# Editing a nanobody against a Kitasatospora DUF952 protein

The starting design is a 126-residue nanobody, modelled against a DUF952 domain-containing protein from Kitasatospora.

Target: MIYHLAPLDDWLHDPGRPYAAASLLTDGFIHCSADEQTVLAVANAFFAEAQGPLMALLIEESLVEPMVKWEAPDGEPPAGATPGILFPHVYGRLNRTAVVGLEKLERGPDGRWATLLPWS

Starting nanobody: QVQLVESGGGPVEAGGSLRLSCAASGRTSSIVYMAWFRQAPGKEREFLSVLLWNLDYTSIADSVKGRFTMSRDPAKITVYLQMNGLKPEDTAVYYCAAWLLRRDSGGRPLPSSYDWGQGTQVTVSS

Modelled complex:
């Protein structure tokens, strides 16, 4: 199971087509995380100011059609990430059939992303 | 498995309005969101709108923003597409879809997918 952070609007944009994060254009791949601890670290590092709901897409790696590479972070990993973690990168648009769950990120009292709650 | 039944299509004059309905039955608890698409002859299927059930959240495609709105029945698993200011280029088969999370008998995730309705024809005359 790998995780991708997406604002709800990005996930729902053009949902009849494979999913594309903005990073696919800028970096050549979709950024994913290996565990929930790292998802929260990434959310607080890069999505601290996000407006509206922030989702974690639960992705079954064996269902992903583009190539997935597990790569070291470029520079320092986000604070609070699992030590020594590799990051799964999806090199292409994500087939939505590989998304097998959704979780909503919730902020704590300090305004930081603190938990993931199952979407149901 | 979810069964989707669209209704409310038909002929309409340019400038007129239609309201499409889509009723869902079966394993509706697996639905994450419902969506409207259309397909005109010789064209690709076009996304129109989506409703995320748990948040009562909607999004609408730019091509129809301001003319089409999506809503749901609070009492049953039914969504609507209100279409105003209809133009001849809106002529198409309109499809309801539900996006579902799937599990096997052991609780393992299966590929998620859409279930589709049969579609309802909308024909806008000039």
């Amino acid at each position: 199971m790998i995780y991708h952070l997406a604002p709800l609007d990005d996930w729902l944009h053009d949902p009849g087509r494979p999913y594309a994060a903005a990073s696919l254009l800028t970096d050549g791949f979709i950024h994913c995380s290996a565990d929930e601890q790292t998802v929260l670290a990434v959310a607080n590092a890069f999505f601290a100011e996000a407006q509206g709901p922030l989702m974690a897409l639960l992705i079954e790696e064996s269902l992903v059609e583009p190539m997935v590479k597990w790569e070291a972070p470029d520079g320092e990993p986000p604070a609070g990430a699992t030590p020594g973690i590799l990051f799964p990168h999806v090199y292409g648009r994500l087939n939505r059939t590989a998304v097998v769950g959704l979780e909503k990120l919730e902020r704590g009292p300090d305004g930081r992303w603190a938990t993931l709650l199952p979407w149901s | 498995q979810v069964q989707l039944v669209e209704s409310g299509g038909g002929p309409v004059e340019a400038g007129g309005s239609l309201r499409l309905s889509c009723a869902a039955s079966g394993r509706t608890s697996s639905i994450v969101y419902m969506a409207w698409f259309r397909q005109a002859p010789g064209k690709e299927r076009e996304f129109l709108s989506v409703l995320l059930w748990n948040l009562d959240y909607t999004s609408i495609a730019d091509s129809v923003k301001g003319r089409f709105t999506m809503s749901r029945d609070p009492a049953k698993i039914t969504v609507y597409l209100q279409m105003n200011g209809l133009k001849p280029e809106d002529t198409a088969v309109y499809y309801c879809a539900a996006w579902l999370l799937r599990r096997d008998s052991g609780g393992r995730p299966l590929p998620s997918s859409y279930d589709w309705g049969q579609g309802t024809q909308v024909t806008v005359s000039s």

Residues are numbered sequentially along each chain, not by an antibody scheme. All structures and binding outcomes here are computer predictions, not measurements.

The nanobody's Tyr33 (CDR1) and Val50 (CDR2) rest on Leu12 in a target helix, while its Val32, Leu52, Asn54 and Leu55 gather around target Trp119. CDR3 runs from target Trp11 and Pro15 to the stretch spanning Arg96 to Gly101. Each variant is made from the best design so far, the template, and compared with it.

## Tyr33Lys

What does Tyr33Lys do in CDR1? Computed binding goes down sharply, and the template stays. Tyrosine lies against target Leu12, whereas the lysine variant has no reliable pose. A flexible, charged side chain is probably a poor partner for that leucine.

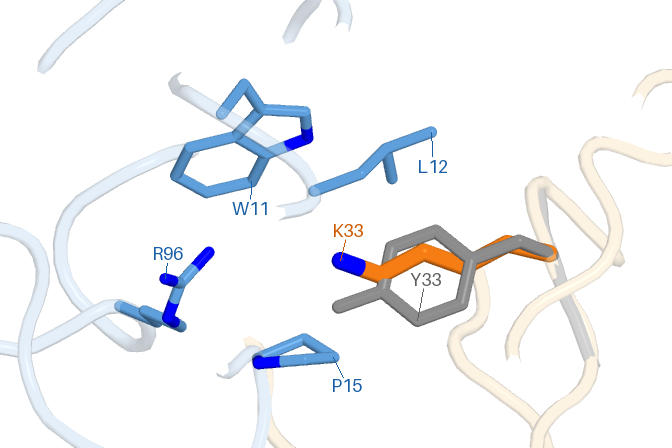
Tyr33Lys laid onto the earlier pose, with the old side chain gray, the new one orange and target Trp11, Leu12, Pro15 and Arg96 blue. The close-ups each come from a single predicted structure, whose polar contacts are dashed; only those that persist from model to model count as bonds in the text.

## Leu55Phe, Leu110Met and Ser112Asn

How do Leu55Phe in CDR2 and Leu110Met and Ser112Asn in CDR3 fare? Predicted affinity decreases, so they are dropped. Residue 55 trades target Trp119 for Met55 and Lys104, while residue 110 remains marginal. Asn112 keeps hydrogen bonds to the target backbone at Thr97 and Val99 but loses the one to Arg96. Either lost contact could matter.

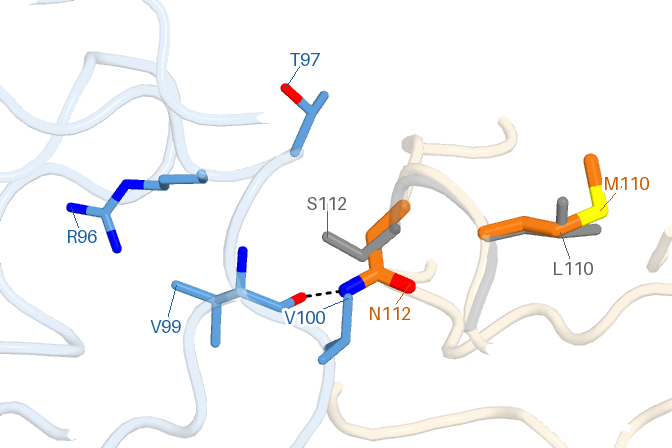
Ser112Asn and Leu110Met beside target Arg96, Thr97, Val99 and Val100.

## Trp99Tyr and Pro111Ala

What follows from Trp99Tyr and Pro111Ala in CDR3? The pair is expected to hurt and is set aside. Tyr99 retains target Trp11 and swaps packing on Val99 for a hydrogen bond to the Arg96 backbone. Ala111 only grazes target Leu63 and Thr97, where proline sat snugly. Lost packing may outweigh the new bond here.

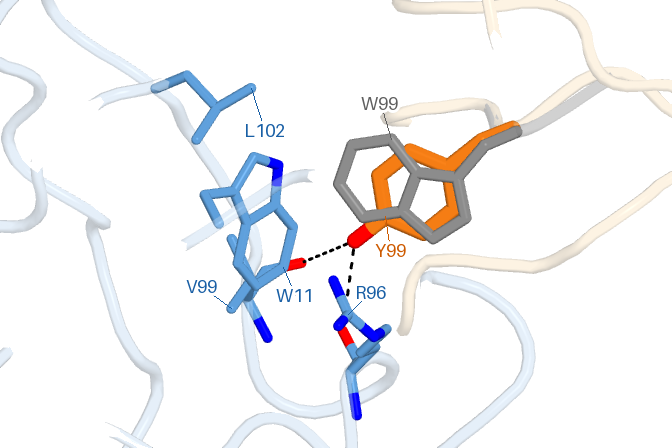
Trp99Tyr with target Trp11, Arg96, Val99 and Leu102.

## Leu52Phe, Trp99Tyr and Leu101Phe

And Trp99Tyr with Leu52Phe in CDR2 and Leu101Phe in CDR3? The modelled interface improves, making this the template. Leu52 reached only target Trp119, but Phe52 adds Leu8, Leu12 and Leu102. Phe101 extends its position's contacts from target Val100 and Gly101 to Val99, Leu102 and Ser120. Tyr99 again bonds to the target's Arg96 backbone. The two phenylalanines plausibly cover more hydrophobic surface, though no edit is tested alone.

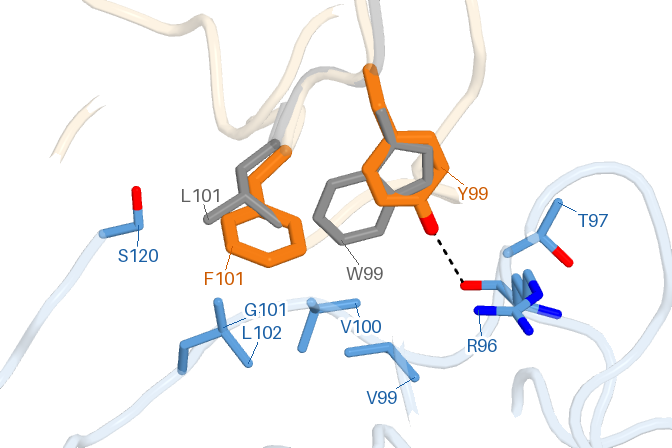
Leu101Phe and Trp99Tyr along target Arg96, Thr97, Val99 to Leu102, and Ser120.

## Tyr33Phe

What happens with Tyr33Phe, which removes a hydroxyl from CDR1? Predicted affinity increases, and the edit is carried forward. Both rings touch target Trp11, Leu12 and Pro15, so the contacts don't explain the gain. Together with the lysine result, it suggests a preference for nonpolar groups here.

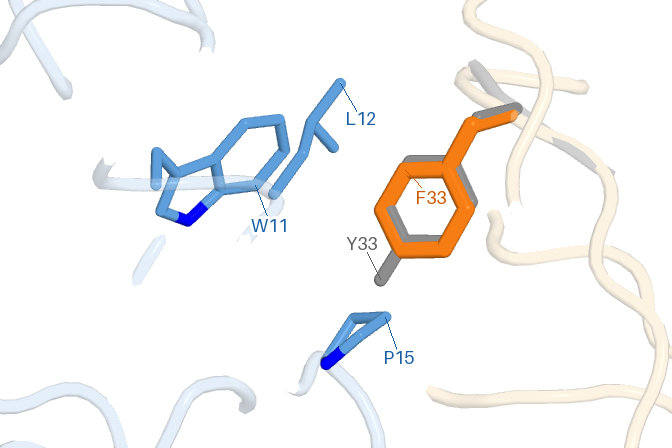
Tyr33Phe against target Trp11, Leu12 and Pro15.

## Phe101Val

How does Phe101Val play out in CDR3? The modelled interface deteriorates badly, and phenylalanine stays. Its ring spans target Val99 through Leu102, while the valine variant yields no dependable pose. Valine is hydrophobic too, but probably too short to cover this stretch.

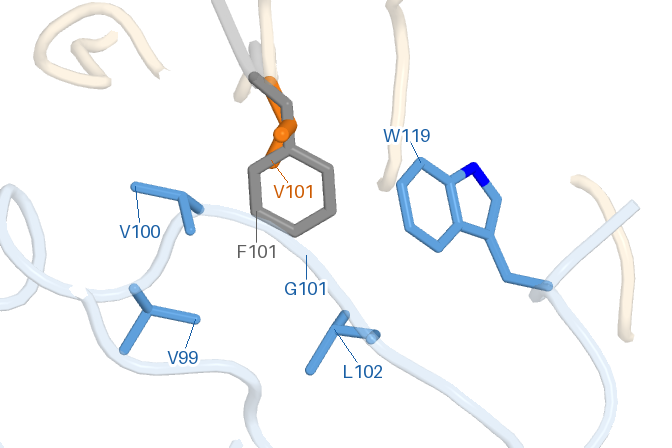
Phe101Val near target Val99 to Leu102 and Trp119.

## Asn54Pro and Ser112Ala

What about Asn54Pro in CDR2 with Ser112Ala in CDR3? Computed binding is about the same, and the template is unchanged. Pro54 stays on target Trp119 but loses the hydrogen bond to Ser120. Ala112 gives up serine's side-chain bonds to the target backbone, keeping the main-chain bond to Thr97 and packing against that residue. The lost bonds may be dispensable, or offset by new packing, including binder Val50 on target Pro15.

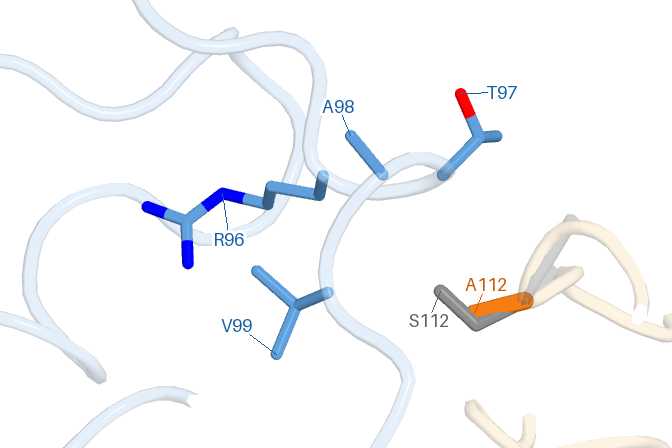
Ser112Ala beside target Arg96 to Val99.

## Phe101Trp, Ser112Asp and Tyr114Arg

Where do Phe101Trp, Ser112Asp and Tyr114Arg take CDR3? Predicted affinity decreases steeply, and none is kept. Previously, Phe101 covered target Val99 through Leu102, while Ser112 and Tyr114 bonded to target backbone. Now no trustworthy pose emerges. The larger ring or either new charge could be responsible.

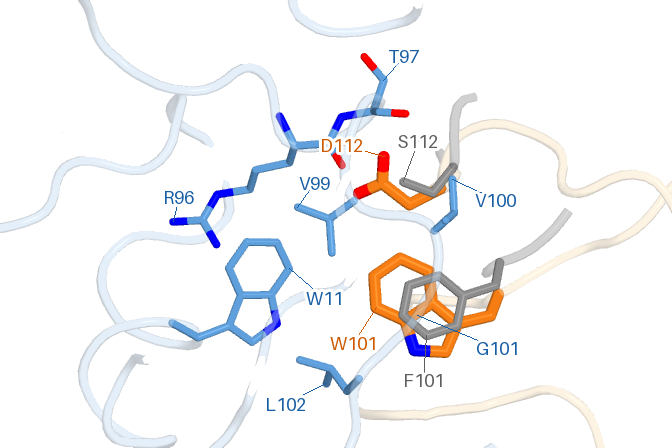
Phe101Trp and Ser112Asp near target Trp11, Arg96, Thr97 and Val99 to Leu102.

## Arg103Asn and Ser112Leu

What comes of Arg103Asn and Ser112Leu, also in CDR3? They are expected to hurt a great deal and are discarded. Asn103 lacks arginine's hydrogen bond to the target's Val100 backbone. Leu112 meets target Trp11 and makes a main-chain bond to Val99, but loses the bonds to Arg96 and Thr97. Binder Tyr99 also loses its bond to target Arg96, so leucine's bulk may be displacing the loop.

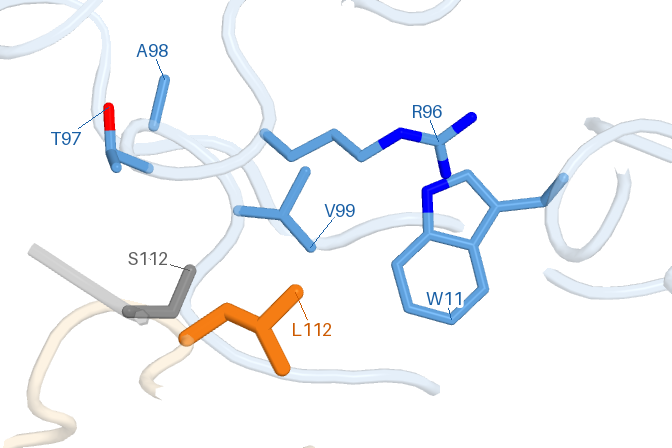
Ser112Leu with target Trp11 and Arg96 to Val99.

## Asn54Ser and Pro111Ala

How does Asn54Ser in CDR2 combine with Pro111Ala in CDR3? Computed binding goes up, and both join the template. Ser54 still lies against target Trp119 and now hydrogen-bonds to it instead of to Ser120. Ala111 touches target Leu63, as proline did. Binder Tyr99 gains packing on target Trp11 and a bond to the Val99 backbone.

Pro111Ala and Trp99Tyr were set aside as a pair, yet both are now carried, suggesting that their effect depends on the surrounding residues.

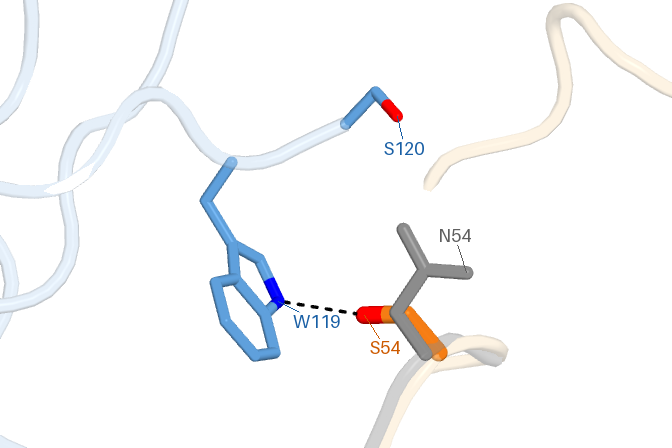
Asn54Ser beside target Trp119 and Ser120.

## Tyr57Phe

What is the effect of Tyr57Phe in CDR2? Predicted affinity holds roughly steady, so tyrosine remains. Both rings contact target Leu8, Asp9 and Leu12. Phenylalanine loses a hydrogen bond to target Asp9 and picks up Pro53, perhaps an even trade.

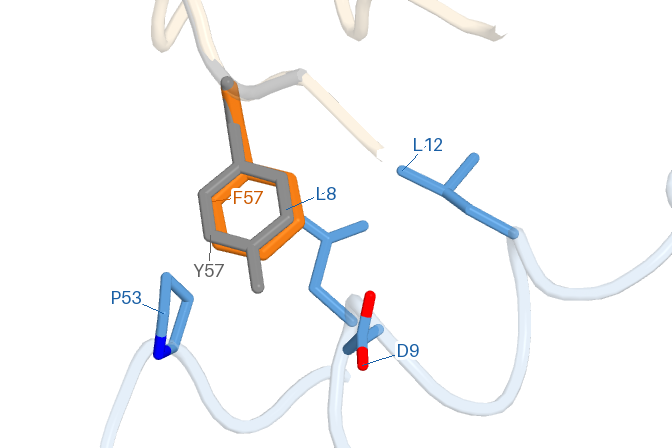
Tyr57Phe against target Leu8, Asp9, Leu12 and Pro53.

## Val50Gly, Leu110Thr and Tyr114Phe

How about Val50Gly in CDR2, with Leu110Thr and Tyr114Phe in CDR3? Computed binding goes down a long way, and the template stands. Glycine has no side chain to replace valine's contacts with target Leu12 and Pro15. Phe114 touches target Pro15 but lacks tyrosine's bond to its backbone, and residue 110 stays peripheral. A gap at position 50 and the missing bond are both plausible causes.

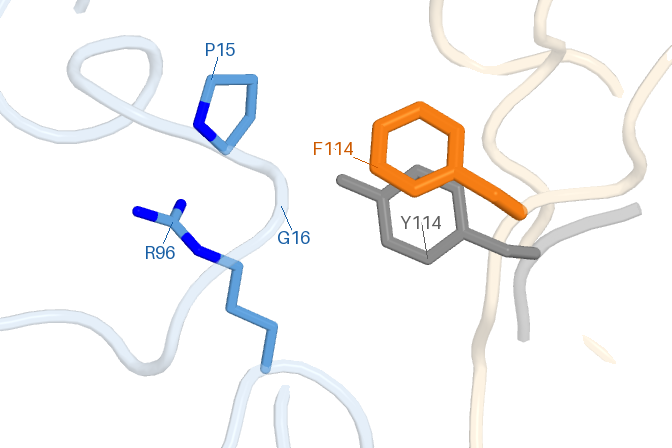
Tyr114Phe near target Pro15, Gly16 and Arg96.

## Phe52Leu, Trp53Leu and Tyr99Phe

What do Phe52Leu and Trp53Leu in CDR2 do alongside Tyr99Phe in CDR3? The modelled interface deteriorates, so they go no further. Leu52 keeps target Leu8 but loses Trp11, Leu12, Leu102 and Trp119. Binder residue 53 makes no lasting contact either way. Phe99 loses target Trp11 and, lacking a hydroxyl, the bonds to the Arg96 and Val99 backbone. The losses at 52 and 99 are the likelier explanations.

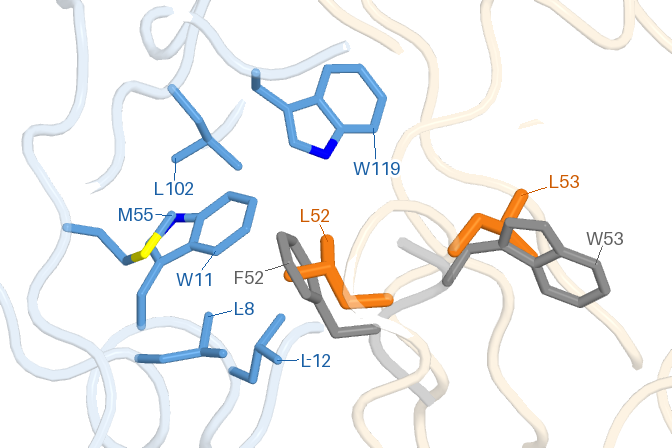
Phe52Leu and Trp53Leu with target Leu8, Trp11, Leu12, Met55, Leu102 and Trp119.

## Val32Leu and Tyr114Phe

What if Val32Leu in CDR1 accompanies Tyr114Phe in CDR3? Predicted affinity decreases, leaving the template in place. Leu32 adds target Leu102 to valine's contact with Trp11, but binder Tyr99 loses its packing on target Trp11 and Arg96. Phe114 again forfeits the bond to target Pro15. That hydroxyl may matter, though it is never removed alone.

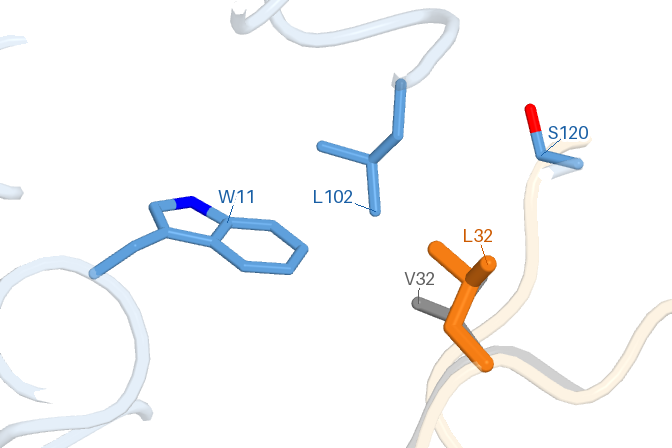
Val32Leu beside target Trp11, Leu102 and Ser120.

## Leu55Gly and Ser112Gly

What results from Leu55Gly in CDR2 and Ser112Gly in CDR3? The edits are expected to hurt severely and are not adopted. Gly55 abandons target Pro53, Lys104 and Trp119. Gly112 keeps only the main-chain bond to target Thr97, losing those to Arg96 and Val99. Since the Ala112 variant tolerated losing those bonds, the missing leucine or looser loops may matter more.

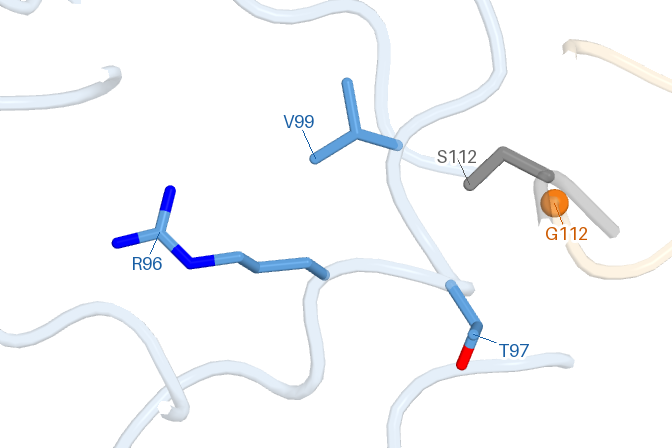
Ser112Gly with target Arg96, Thr97 and Val99.

## What this target wants

The best design carries Tyr33Phe, Leu52Phe, Asn54Ser, Trp99Tyr, Leu101Phe and Pro111Ala. Its interface is confidently modelled, and its computed binding is far above the start's.

Final nanobody: QVQLVESGGGPVEAGGSLRLSCAASGRTSSIVFMAWFRQAPGKEREFLSVLFWSLDYTSIADSVKGRFTMSRDPAKITVYLQMNGLKPEDTAVYYCAAYLFRRDSGGRPLASSYDWGQGTQVTVSS

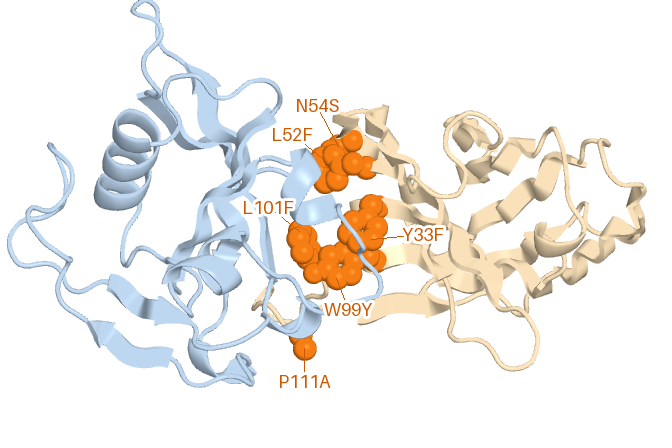
The final complex, with the target pale blue, the nanobody pale orange and side chains that differ from the start as orange spheres.

The predictions favor nonpolar cover for target Leu8, Trp11, Leu12 and Pro15, supplied by binder Phe33, Val50 and Phe52. Either tyrosine or phenylalanine serves at binder position 57. Around target Trp119 they favor Leu55 and a small Ser54, and across target Val99 to Leu102 they favor Phe101.

The favored polar contacts mostly reach target backbone, from binder Tyr99, Arg103, Ser112 and Tyr114. Position 112 appears to suit a small side chain, either serine or alanine.

The clearest things to avoid are lysine at binder position 33 and valine at 101, each strongly disfavored as a single edit. Evidence from combined edits also argues, less firmly, against glycine at 50, 55 or 112, bulk or charge at 112, and removing the hydroxyls at 99 and 114.